User: The target is a bacterial ubiquitin-like domain-containing protein: MPKVELFLQVEGRRRIDLIEIDADAPVREILKLAAIPEHIKEAGLVFEVDGERPLDHEARLCDAGVGHRHRVHVHRCHQVDVSLHFNDITEKMHFPPSATVERVKRRFVEKIRMSHVDATEHALQLCGTDDRPEPDNHIGAFVSGCCSLCFDLVPIKRVEG

The starting minibinder is: GIDFIYALLKELASANPDDKEDIKFLRDILYYYVRLLAYAVERGEIDEEEADRRKDEAYEIYYYAKYRYLHKNPDDLDELDADRRQ

Predicted structure:
């Protein structure tokens, strides 16, 4: 069986690892990789990027639709409780850890009815920090242990005057 | 315009950039393209579903180039994923 190359991001860290694995391997074989910390191997769930539910550990990668150069995320949380703030608005929403920062932003701006143009002028910033992660990160990269996360939606450019 | 910017993104990404500044340039092009899509939705030229589809396609082009670069240059992760919009 040919190998597929996947991009892996693991719970609690931003690093992207390129991994190779047999296309017919069961999903659980991802959890056996050296890139996976020991404390995650037993309880880790495998997601495809922006996937709503974890992949079945017994499914073959090829049957689960996980193909060459796909993005996958490994995390112990099934869901992340996300607090989102914009001006006086606070929303609490639920996402899988595999949800990207872009997907979370899209869902939030739709909920508060921000225009598409205005949305391009704002970014998600981790609460209490100056950190604005790039939109491709799975939110699980910023979460370990508590399965909760907080973002502020902030203007990208400072307005003078 | 908008189709030209998408074609430019594809062309530059396919050249397999090997410099972090080229990756940053691809990102700038991507963000500009996304902004053009947003204006097109506001003007009624495309609907939201079409804009989301085009946006997702463009992001995949950029992410592949970025991740391929980072695989060869893992020490640049902090710079490429740091706050770059000052």
């Amino acid at each position: 069986m040919p190998k597929v190359e996947l991009f892996l991001q693991v719970e609690g860290r931003r690093r992207i690892d390129l991994i190779e694995i047999d296309a017919d391997a069961p999903v659980r074989e991802i959890l056996k990789l050296a890139a996976i910390p020991e404390h995650i191997k037993e309880a880790g769930l495998v997601f495809e990027v922006d996937g709503e539910r974890p992949l079945d550990h017994e499914a073959r990668l090829c049957d689960a639709g996980v193909g060459h150069r796909h993005r996958v995320h490994v995390h112990r949380c099934h869901q992340v409780d996300v607090s989102l703030h914009f001006n006086d608005i606070t929303e609490k929403m639920h996402f899988p850890p595999s949800a990207t920062v872009e997907r979370v932003k899209r869902r939030f701006v739709e909920k508060i009815r921000m225009s598409h143009v205005d949305a391009t002028e704002h970014a998600l910033q981790l609460c209490g920090t100056d950190d604005r992660p790039e939109p491709d990160n799975h939110i699980g990269a910023f979460v370990s242990g508590c399965c909760s996360l907080c973002f502020d939606l902030v203007p990208i450019k400072r307005v003078e005057g | 315009g908008i189709d030209f910017i998408y074609a430019l993104l594809k062309e530059l990404a396919s050249a397999n950039p090997d410099d972090k500044e080229d990756i940053k340039f691809l990102r700038d092009i991507l963000y500009y393209y996304v902004r053009l899509l947003a204006y097109a939705v506001e003007r009624g030229e495309i609907d939201e579903e079409e804009a989301d589809r085009r946006k997702d396609e463009a992001y995949e082009i950029y992410y592949y180039a970025k991740y391929r670069y980072l695989h060869k240059n893992p020490d640049d992760l902090d710079e490429l994923d740091a706050d770059r919009r000052q």

Where does it sit?

Advisor: Its second helix meets target H116, V117 and E134. Its third runs from target R106 past acidic E134 and D136 to a hydrophobic patch of F7, I16 and L18, and its tail reaches target R14. All structures and outcomes here are computed predictions, not measurements.

User: Binder A38 touches target H116 and V117, and binder D52 pairs with target R106. What does A38V+D52N do?

Advisor: Predicted binding is greatly reduced, so the start remains the current lead. V38 trades target H116 for T120, and N52 loses the salt bridge. Either added bulk or lost charge could be responsible.

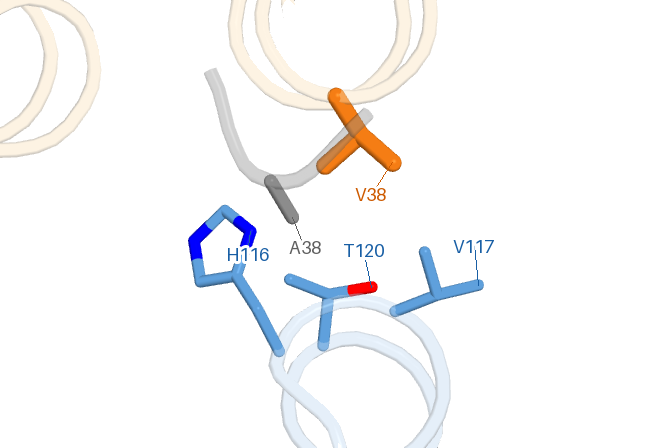
A38V beside target H116, V117 and T120, with the old side chain gray, the new orange and target residues blue. The close-ups each come from a single predicted structure, whose polar contacts are dashed; a bond that most other predictions lack is treated as absent in the text.

User: And R35S+D81V+R85F? R35 and D81 form salt bridges with target E121 and R14, and R85 touches target I156.

Advisor: This variant greatly reduces predicted binding. F85 still meets target I156, but both bridges disappear, plausibly accounting for the loss.

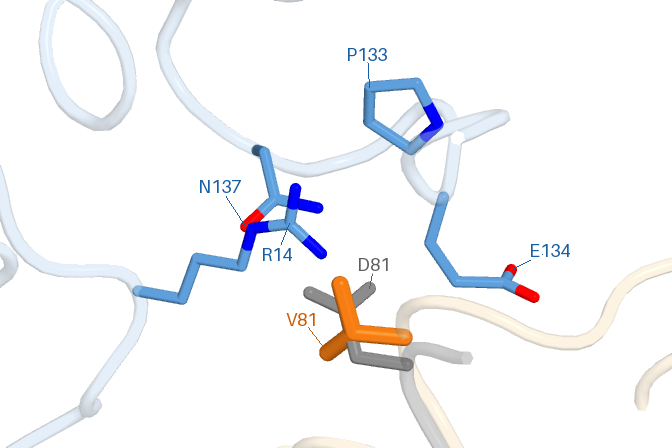
D81V with target R14, P133, E134 and N137.

User: What about E48R+R84Q? E48 hydrogen-bonds to target H116, while R84 grazes target R132.

Advisor: Predicted binding is essentially unchanged. R48 rests against target H116 without the hydrogen bond, and Q84 makes no lasting contact, suggesting neither original interaction is essential.

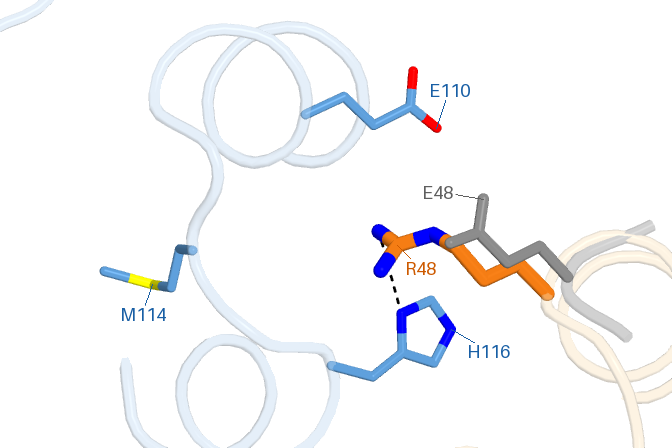
E48R with target E110, M114 and H116.

User: Neither R68 nor A82 consistently touches the target. How does R68Y+A82N fare?

Advisor: Predicted binding is improved, making this the current lead. Y68 lies against target F7, L18 and R69 and hydrogen-bonds to E5 and R69, while N82 only brushes the target. A ring with a polar tip probably suits this charge-rimmed hydrophobic patch, though neither replacement is tested alone.

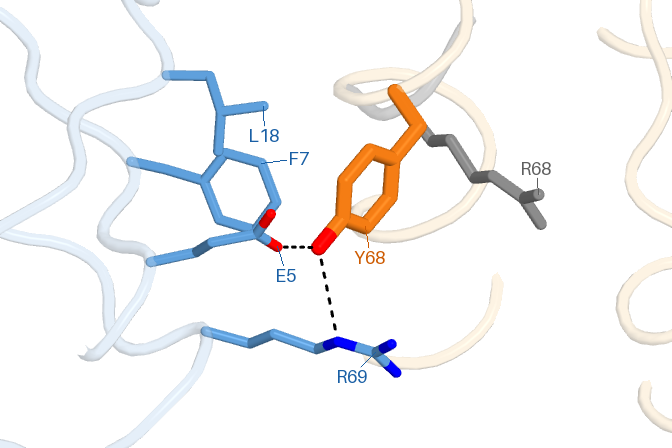
R68Y with target E5, F7, L18 and R69.

User: And Y63K+D81L? Y63 contacts target R71 and D136, and D81 pairs with target R14.

Advisor: Predicted binding is sharply reduced. K63 puts positive charge beside target R71, and L81 makes backbone hydrogen bonds but no salt bridge. Both changes may contribute.

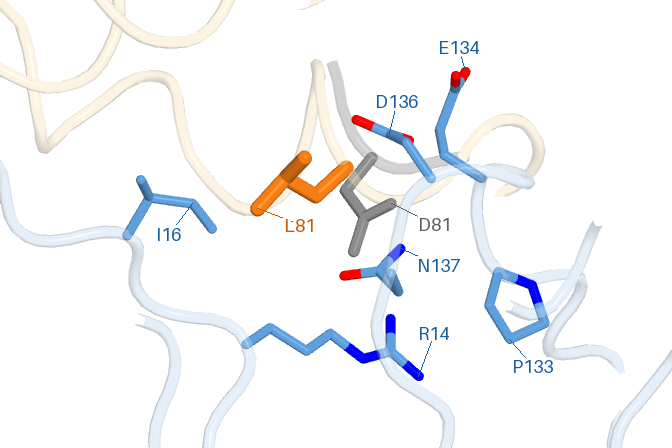
D81L with target R14, I16, P133, E134, D136 and N137.

User: What of D52E+Y63D+Y67R? D52 pairs with target R106, both tyrosines contact target R71 and D136, and Y67 also covers target F7 and I16.

Advisor: Predicted binding is greatly reduced, and the binder cannot be placed reliably. Swapping two aromatic rings for charges may undermine the packing, but there are no dependable contacts to confirm it.

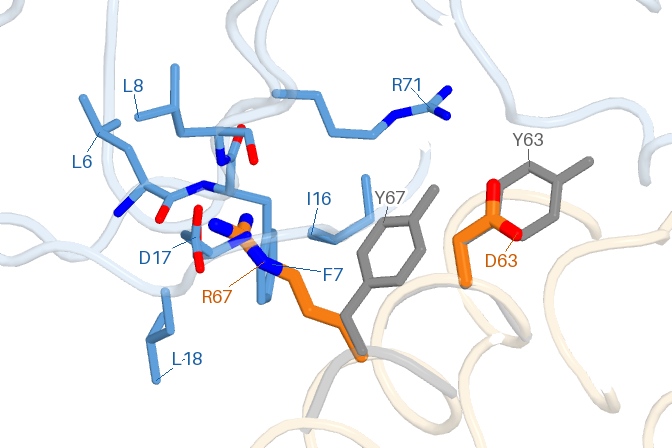
Y67R+Y63D overlaid on the earlier pose, with target L6, F7, L8, I16, D17, L18 and R71.

User: How about E48A+Y63A+R84Q? E48 touches target H116 near E110, Y63 meets target R71 and D136, and R84 touches target R132 near R158.

Advisor: This improves predicted binding and becomes the current lead. A63 still touches target R71, A48 skims target H116, and Q84 has no stable partner. Binder D56 gains a salt bridge to target R103. Relieving like-charge pairings at 48 and 84 may help, but individual contributions are unresolved.

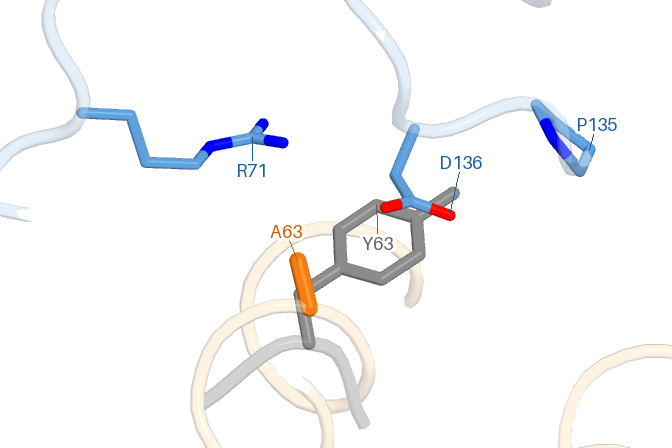
Y63A with target R71, P135 and D136.

User: V34 grazes target T120, and R85 rests on target I156. What happens with V34F+R85Y?

Advisor: Predicted binding is reduced. F34 gains no real contact despite its size, and Y85 leaves target I156, possibly loosening the tail.

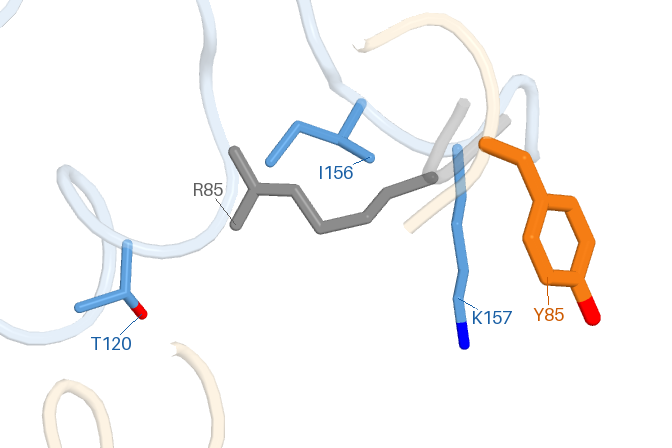
R85Y with target T120, I156 and K157.

User: And K55L+Y59F? K55 sits near target R106, while Y59 touches target P135 and hydrogen-bonds to E102.

Advisor: Predicted binding is about the same. L55 settles against target R106, and F59 keeps the ring contacts without the hydrogen bond. The effects may be small or may cancel.

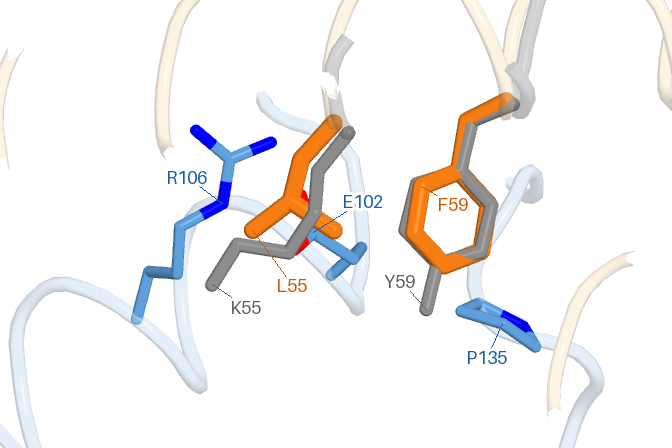
Y59F+K55L with target E102, R106 and P135.

User: What about D19S+D81Q+D83L? D19 has no regular partner, D81 pairs with target R14, and D83 bonds backbone to backbone with target R132.

Advisor: They leave predicted binding effectively unchanged. S19 stays unengaged, L83 keeps the backbone bond, and Q81 hydrogen-bonds to target R14, E134 and N137. A neutral polar residue apparently can serve at 81.

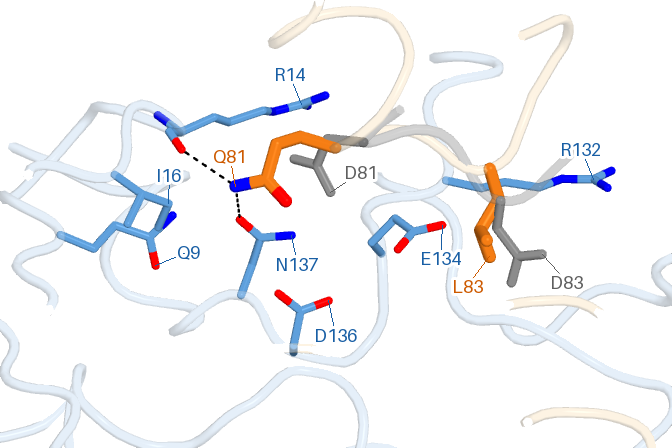
D81Q+D83L with target Q9, R14, I16, R132, E134, D136 and N137.

User: A63 touches target R71, and R85 touches target I156. What does A63D+R85S give?

Advisor: Reduced predicted binding. D63 forms a salt bridge with target R71 but approaches acidic D136, and S85 loses its contact. With opposite target charges flanking position 63, either charge probably meets some repulsion.

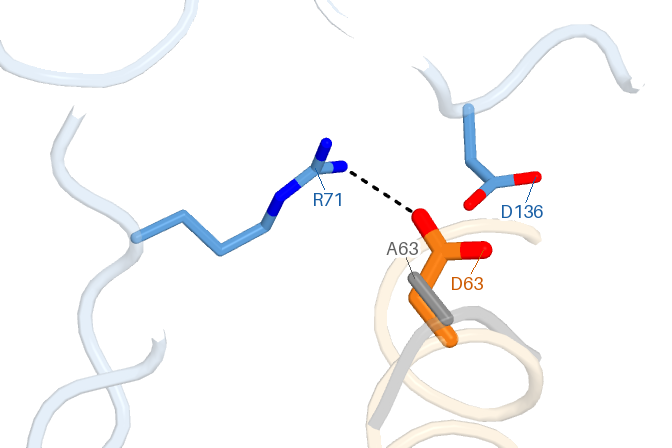
A63D with target R71 and D136.

User: And S14D+E42D+R54L? Of these, only E42 engages the target, at H116 and V117.

Advisor: Predicted binding holds roughly steady. D42 adds hydrogen bonds to those residues without evident benefit, while D14 and L54 stay off the interface.

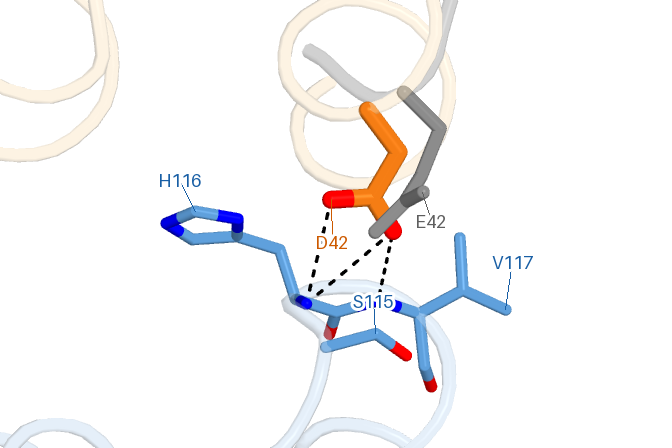
E42D with target S115, H116 and V117.

User: R27 and K66 both pair with target E134, and K66 also with target D136. How does R27F+K66A do?

Advisor: Predicted binding is severely reduced, with no reliable placement of the binder. Neither new side chain can form a salt bridge, so this acidic patch likely needs positive partners.

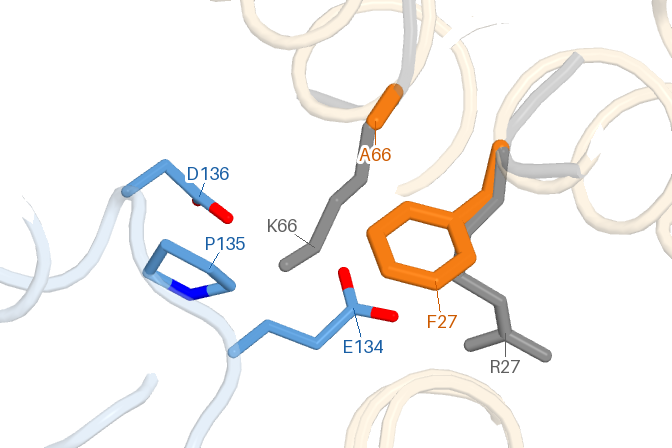
K66A+R27F overlaid on the earlier pose, with target E134, P135 and D136.

User: What of R35Y+K55Y+Y64I? R35 now only brushes target T120 and E121, K55 neighbors target R106, and Y64 contacts target F7 and R69.

Advisor: There is no clear change in predicted binding. Y35 meets target V117, Y55 reaches target R106 and H116, and I64 touches target F7 and R71. New packing may offset the lost hydrogen bond to target R69.

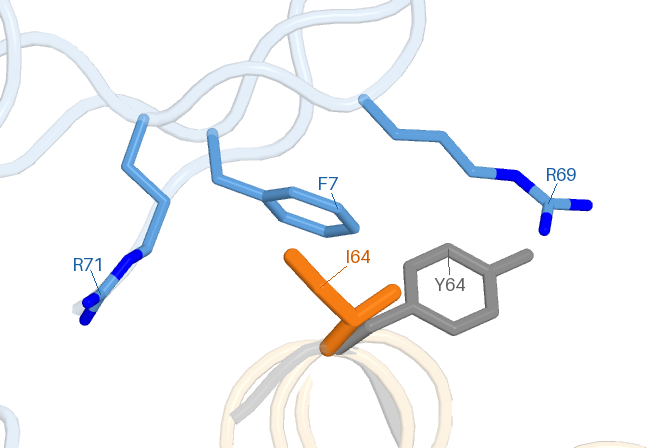
Y64I with target F7, R69 and R71.

User: And R27E+K66R+L77W? R27 and K66 pair with the target's acidic patch, and L77 lies against target R14 and R15.

Advisor: Here predicted binding is reduced. E27 faces like-charged target E134, and R66 bridges only to target D136. W77 additionally reaches target I16, but the poorer charge match probably outweighs that.

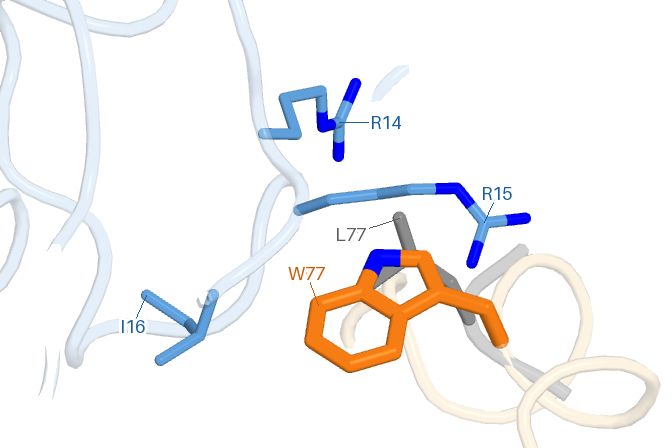
L77W with target R14, R15 and I16.

User: V34 skims target T120, and D81 pairs with target R14. What about V34T+D81S?

Advisor: Predicted binding is practically unchanged. T34 remains peripheral, while S81 hydrogen-bonds to target R14, perhaps standing in for the salt bridge.

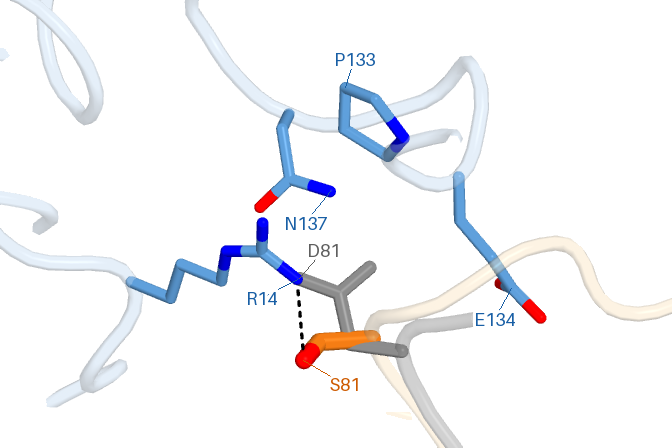
D81S with target R14, P133, E134 and N137.

User: Which design is best overall?

Advisor: The one carrying E48A+Y63A+R68Y+A82N+R84Q, with a confidently modelled interface and greatly improved predicted binding over the start: GIDFIYALLKELASANPDDKEDIKFLRDILYYYVRLLAYAVERGEIDAEEADRRKDEAYEIYAYAKYYYLHKNPDDLDELDNDQRQ

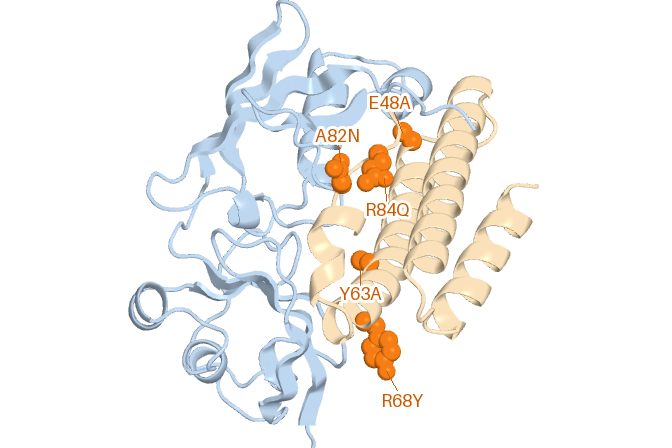
The final complex, with the target pale blue, the binder pale orange and side chains differing from the start as orange spheres.

User: What does this target want from a binder?

Advisor: The predictions favor positive side chains at binder 27 and 66 facing target E134 and D136, and acidic ones at 52 and 56 facing target R106. Binder Y67 and a hydrophobic residue at 64 cover the patch around target F7. Tyrosine at 68 accompanies a gain, although its initial contacts are not among the final design's steady ones.

They also favor alanine at binder 38 and 63, a polar residue at 81 and arginine at 85, while 48 and 84 need no charge. Because replacements come in groups, these preferences are inferences. The changes to avoid appear to be a charge at 63, a hydrophobic residue at 81, and removing or reversing the positive charges facing target E134.